Scientist: The target is an HTH luxR-type domain-containing protein from Alcaligenaceae.

Target sequence: MTGTAHDTATTQGPHLTPREVECLRWAAIGKTSAEIGAILGLTERTANFHIKNACTKLDVCNRQAAITHALRAGYLDTLDRVAA

Starting nanobody, numbered sequentially along the chain: EVQLVESGGGLVQAGDSLRLSCTASGRISSSSAIAWFRQAPGKEREFVSVIAWSTRTTDYADSVRGRFSISADSAKNTVYLQMNSLKPEDTAVYYCAVFNLDDWGDPYDADGYKHWGQGTQVTVSS

This is the structural model for those sequences.
């Protein structure tokens, strides 16, 4: 049963909010939740909440897995262009 | 527009439990978070608990962690706050509010919320 194509571009999974995407993008570059908060105008706690939501939506157990899945699924399409 | 109605408040003794309900009229978007805040006389509203509507991701203020539990029932468009082991310090008006996680605000900060219920009084006597 091949029922679905594998994840490509825009249709492979649940909607991630703009905040969830931005938090994961900075996390993928190696920023801590405190640093993500400072960059995005959030508290560390709020950054953690967004990342936790993203992990749940992507059905993964941790931040590193969320980053990997989001990158492969196209949520984080411009990592190379974020030169921090 | 969503309207929120809290219920379930009352007068109880220390150690008792109460369950608050927050029912939304209208659609709660999948990007919503629903939170409980409380306000004791002479104090600012303080964060109590939050639940993300679609993921059921929760968080709690340290003062209530382990005693309070937040949950949601999508079919009833309702969020619950189960409050166990109540203390006199929990006495306050409890408000529910809705936040869109697409927004740039802070779901832990009362100032980030646009839509509030009218509140329900919880009084815990010793």
């Amino acid at each position: 049963m091949t029922g679905t194509a594998h994840d490509t571009a825009t249709t492979q999974g649940p909607h991630l909010t703009p905040r969830e995407v931005e938090c994961l993008r900075w996390a993928a570059i190696g920023k801590t939740s405190a640093e993500i908060g400072a960059i995005l105008g959030l508290t560390e706690r709020t950054a953690n909440f967004h990342i936790k939501n993203a992990c749940t939506k992507l059905d993964v157990c941790n931040r590193q897995a969320a980053i990997t899945h989001a990158l492969r699924a196209g949520y984080l399409d411009t990592l190379d262009r974020v030169a921090a | 527009e969503v309207q929120l109605v809290e219920s379930g408040g009352g007068l109880v003794q220390a150690g008792d439990s109460l369950r608050l309900s927050c029912t939304a009229s209208g659609r709660i978007s999948s990007s919503s978070a629903i939170a409980w805040f409380r306000q004791a006389p002479g104090k600012e509203r303080e964060f109590v608990s939050v639940i993300a509507w679609s993921t059921r991701t929760t968080d709690y203020a340290d003062s209530v962690r382990g005693r309070f539990s937040i949950s949601a029932d999508s079919a009833k468009n309702t969020v619950y706050l189960q409050m166990n082991s109540l203390k006199p310090e929990d006495t306050a008006v409890y408000y529910c509010a809705v936040f869109n996680l697409d927004d740039w605000g802070d779901p832990y900060d009362a100032d980030g919320y646009k839509h509030w219920g009218q509140g329900t009084q919880v009084t815990v006597s010793s």

All structures and outcomes here come from computation, not from experiment.

For the first round, is P107Y bad news for binding?

Colleague: Yes, it's predicted to be bad news. In CDR3, proline rests against target T46. Tyrosine also reaches target F49, and binder D106 gains hydrogen bonds to target T43, but binder Y108 loses both T46 and F49. The new ring may crowd out its neighbor.

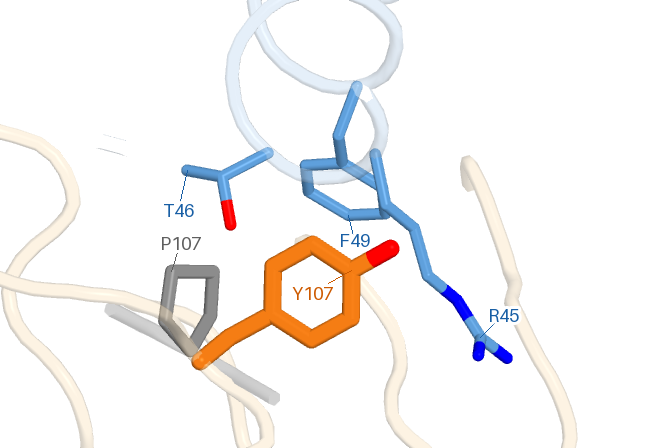
P107Y beside target R45, T46 and F49, with the old side chain gray, the new one orange and target residues blue. The close-ups each come from a single predicted structure, whose polar contacts are dashed; the text goes by what most predictions agree on, which may be fewer bonds.

Scientist: With D59N, is binding tightened or loosened?

Colleague: Loosened, by the look of the prediction. D59 in CDR2 forms a salt bridge with target R45, and with asparagine no reliable binding pose emerges. The two side chains are similar in shape, so the negative charge probably matters.

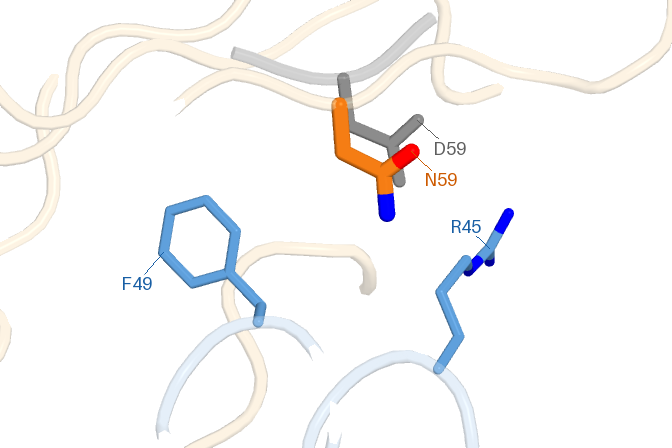
D59N with target R45 and F49.

Scientist: Quick question: does L101A make the nanobody bind better?

Colleague: No, it's expected to bind worse. This CDR3 leucine lies against target F49, whereas alanine only grazes target R19, and binder D102 loses target T17. A methyl group seems too short to cover the aromatic ring.

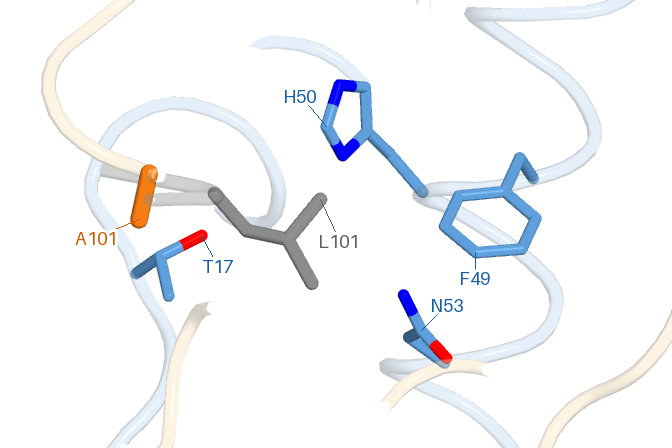
L101A with target T17, F49, H50 and N53.

Scientist: Tell me whether the G105N variant gains or loses affinity.

Colleague: Neither; predicted affinity is about unchanged. The CDR3 glycine brushes target L42, and asparagine makes no lasting contact. Binder W104 picks up target E22 and L42 while binder Y108 loses target T46, perhaps an even trade.

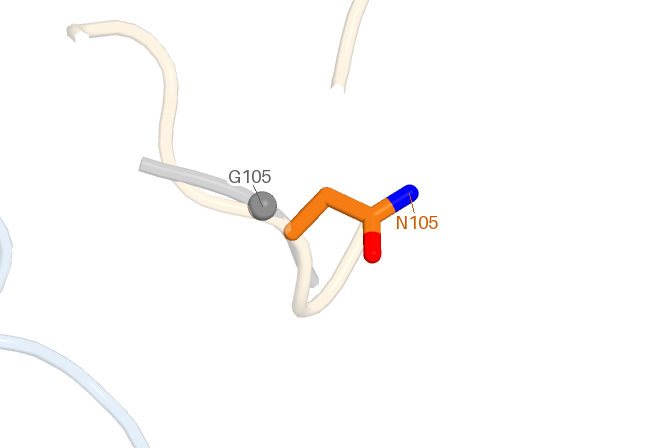
G105N, with no target residue close enough to draw.

Scientist: Is A52P bad news for binding?

Colleague: Neither good nor bad, in the model. In CDR2, alanine touches target F49, and proline adds target N53. Binder P107 gains F49, but binder V50 and T57 lose it, and T57 switches its hydrogen bond from N53 to target T56. The contacts seem merely reshuffled.

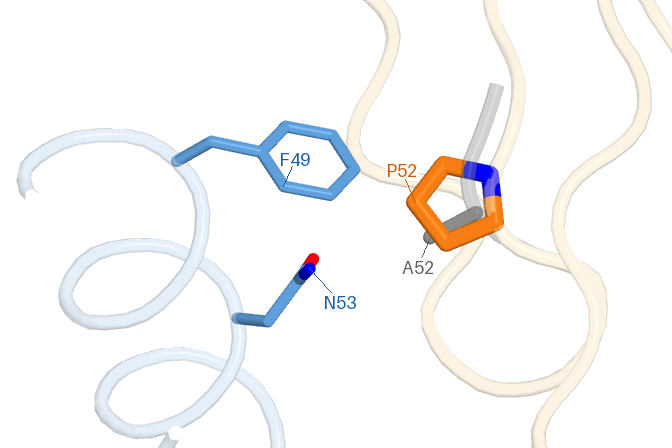
A52P with target F49 and N53.

Scientist: Does D59H tighten or loosen binding?

Colleague: It's predicted to loosen it. As with asparagine, the model finds no convincing pose. Histidine cannot supply a negative charge either, which again suggests that target R45 needs an acidic partner.

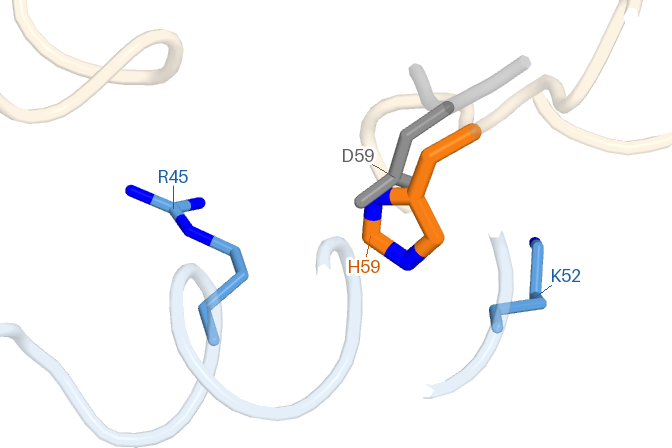
D59H with target R45 and K52.

Scientist: Does Y108S improve binding?

Colleague: No, computed binding stays about the same. The CDR3 tyrosine lies across target R45, T46 and F49; serine instead hydrogen-bonds to target T43 and T46. Binder D106 also bonds to T43 and binder F47 meets R45, though binder A52 loses F49. The new contacts may offset the missing ring.

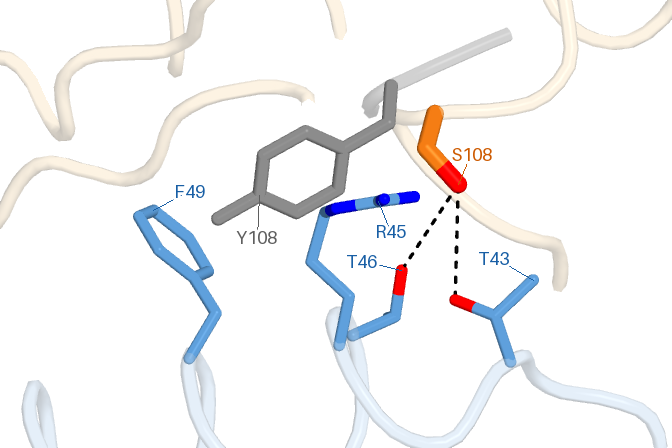
Y108S with target T43, R45, T46 and F49.

Scientist: Tell me whether T57V gains or loses affinity.

Colleague: It gains predicted affinity and joins the parent sequence. The CDR2 threonine sits against target F49 and K52 and hydrogen-bonds to target N53. Valine gives up that bond but packs against all three, and binder W104 gains target E22 and L42. Replacing a hydroxyl with a methyl plausibly suits the F49 ring and the lysine's hydrocarbon stem.

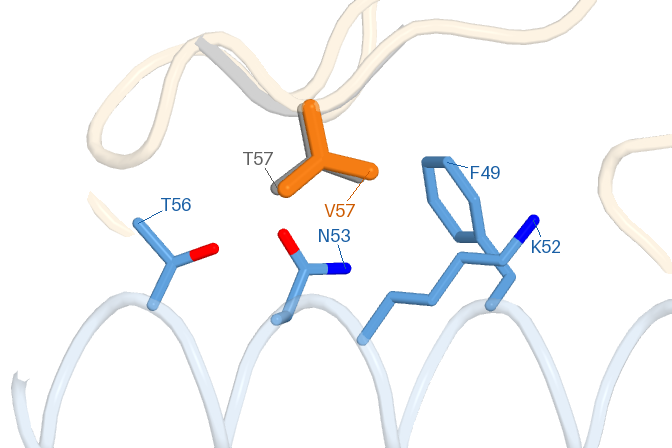
T57V with target F49, K52, N53 and T56.

Scientist: Are D106A and Y108S together bad news?

Colleague: Yes, very bad news in the prediction. No dependable pose remains once CDR3 lacks both the D106 hydrogen bond to target T46 and the tyrosine covering target R45, T46 and F49. Y108S alone was tolerated in the earlier parent sequence, so either D106 matters in itself or each residue compensates for losing the other.

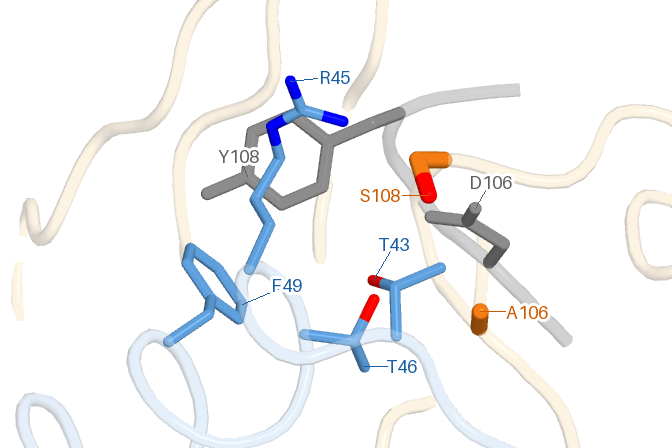
Y108S and D106A with target T43, R45, T46 and F49.

Scientist: With A52N, is binding tightened or loosened?

Colleague: Tightened, according to the model, so the parent sequence takes it too. Alanine's contact with target F49 gives way to packing and a hydrogen bond with target N53, although binder W104 loses target E22 and L42. The amide may give N53 a polar partner that neither alanine nor proline can offer.

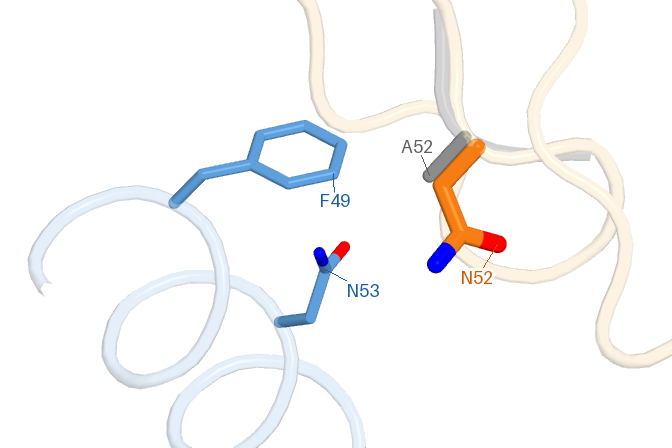
A52N with target F49 and N53.

Scientist: Do T55E and D59V together make it bind better?

Colleague: No, it's predicted to bind far worse, with no trustworthy pose. In the parent's CDR2, T55 hydrogen-bonds to target N53 and touches target T56 and K57, while D59 pairs with target R45. Losing that salt bridge fits the earlier setbacks at position 59, but the share due to T55E is unknown.

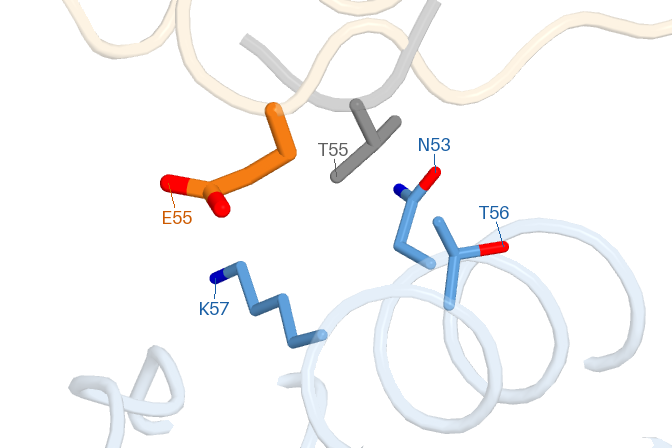
T55E with target N53, T56 and K57.

Scientist: Tell me whether D102A with A110R gains or loses affinity.

Colleague: It gains computed affinity, and both CDR3 edits enter the parent sequence. Alanine 102 trades aspartate's hydrogen bond to target H15 for packing against target T17, keeping the backbone hydrogen bond to target R19. Binder V57 gains target T56, and binder W104 regains target E22. Position 110 has no persistent contact before or after, but neither edit can be credited alone.

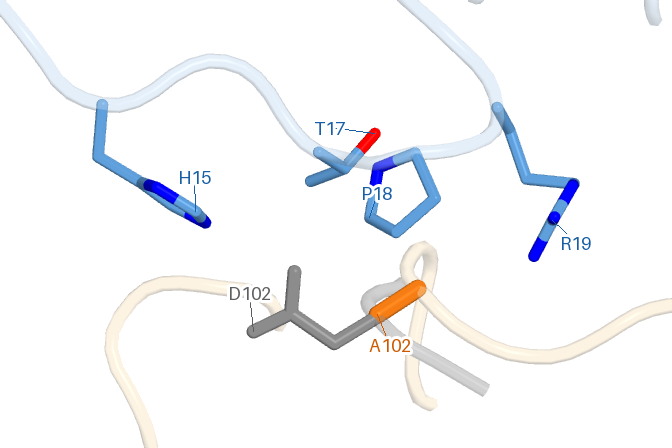
D102A with target H15, T17, P18 and R19.

Scientist: Is A102E bad news?

Colleague: Yes, the prediction says so. Glutamate keeps alanine's contacts with target T17 and R19 and adds a hydrogen bond to target H15, so the contacts don't explain the drop. Possibly pulling an acid out of water here costs more than that bond repays.

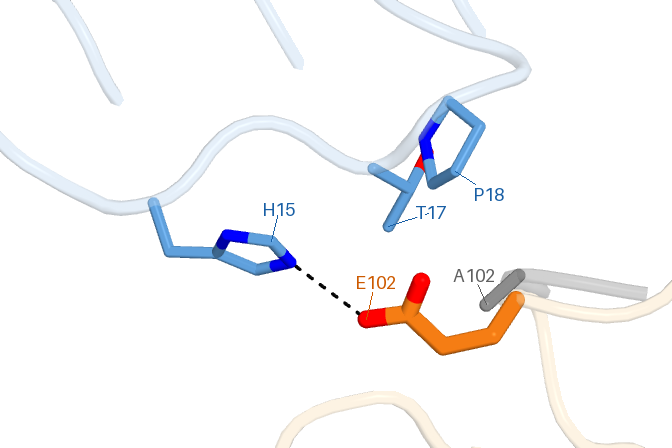
A102E with target H15, T17 and P18.

Scientist: With W104G, is binding tightened or loosened?

Colleague: Loosened, in the model. This CDR3 tryptophan spreads over target R19, E22, L40 and L42. Glycine scarcely reaches R19, and binder A102 loses its backbone bond to that residue. The broad ring probably both covers the patch and steadies the loop.

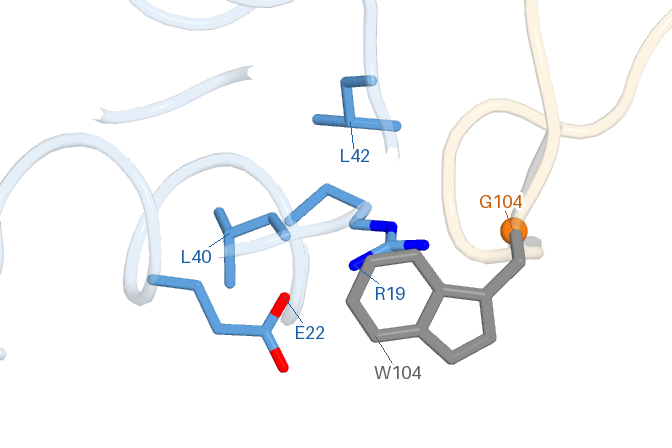
W104G with target R19, E22, L40 and L42.

Scientist: Does T58S improve binding?

Colleague: No, predicted binding holds roughly level. The CDR2 threonine only skims target F49 and K52, and serine keeps no regular contact, so the lost methyl apparently does little.

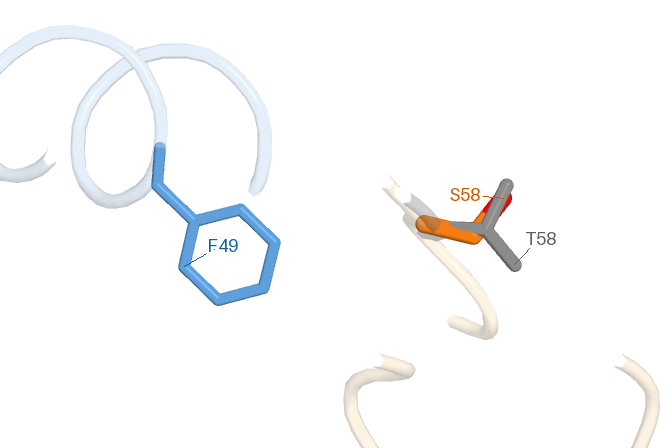
T58S with target F49.

Scientist: Tell me whether S31L gains or loses affinity.

Colleague: It's expected to lose affinity. In CDR1, serine brushes target T17, and leucine brushes target H15 as well, but binder A102 loses its packing against T17. The extra bulk may disturb that contact without forming a firm one of its own.

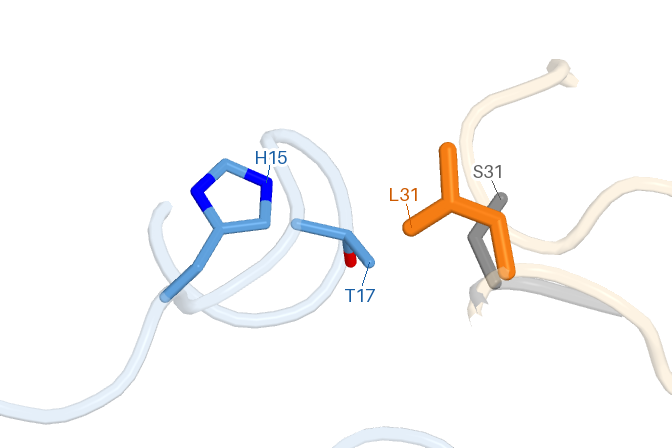
S31L with target H15 and T17.

Scientist: Is W53G combined with A102E bad news?

Colleague: Yes, modelled binding weakens. Binder position 53, in CDR2, has no sustained contact either way. Glutamate 102 again bonds to target H15 but now lacks the backbone bond to target R19. Binder T55 and P107 gain packing, while binder V57, L101 and W104 lose target T56, F49 and L40, respectively. A102E was already unfavorable alone, so the effect of W53G is unclear.

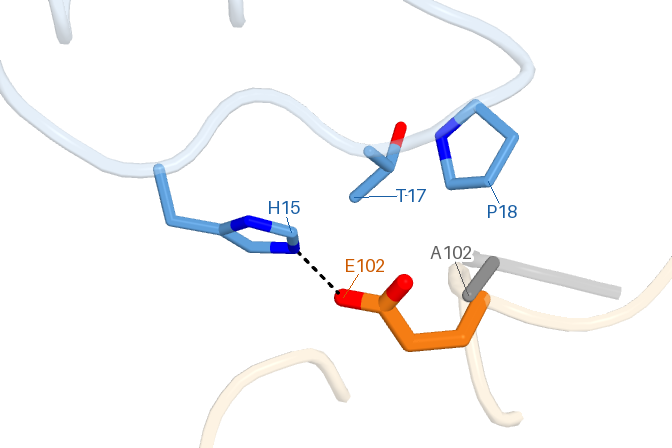
A102E with target H15, T17 and P18.

Scientist: With D111E, is binding tightened or loosened?

Colleague: Seemingly neither, going by the prediction. This CDR3 edit keeps the charge, and neither acid holds a contact with the target.

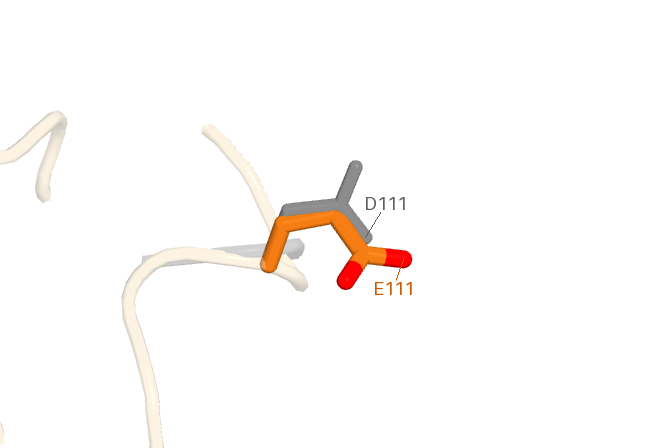
D111E, with no target residue near enough to draw.

Scientist: Which design comes out best overall?

Colleague: The one carrying A52N, T57V, D102A and A110R. It's predicted to bind far better than the starting nanobody, with a confidently modelled interface.

Its sequence is: EVQLVESGGGLVQAGDSLRLSCTASGRISSSSAIAWFRQAPGKEREFVSVINWSTRVTDYADSVRGRFSISADSAKNTVYLQMNSLKPEDTAVYYCAVFNLADWGDPYDRDGYKHWGQGTQVTVSS

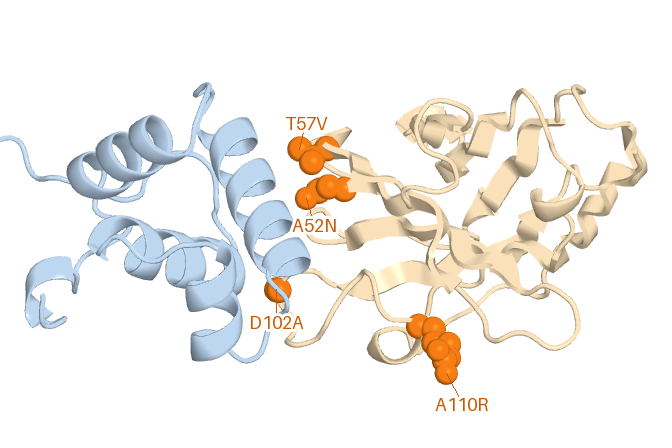
The final complex, with the target pale blue, the binder pale orange and side chains that differ from the start as orange spheres.

Scientist: What does this target want from a binder?

Colleague: The predictions favor nonpolar cover for target F49, supplied by binder V50, V57, L101 and Y108, alongside hydrogen bonds to target N53 from binder N52 and T55. They favor an acid at binder position 59 facing target R45, and a large aromatic at 104 over target R19, E22, L40 and L42. Near target T46, they support keeping binder D106 and the compact P107; position 108 accepts serine with D106 present. At binder position 102, small alanine does better than glutamate.

They argue against neutralizing binder D59, shrinking L101 or W104, adding bulk at 31 or 107, and removing the D106 and Y108 side chains together. The edits tried at the peripheral binder positions 58, 105 and 111 make little predicted difference.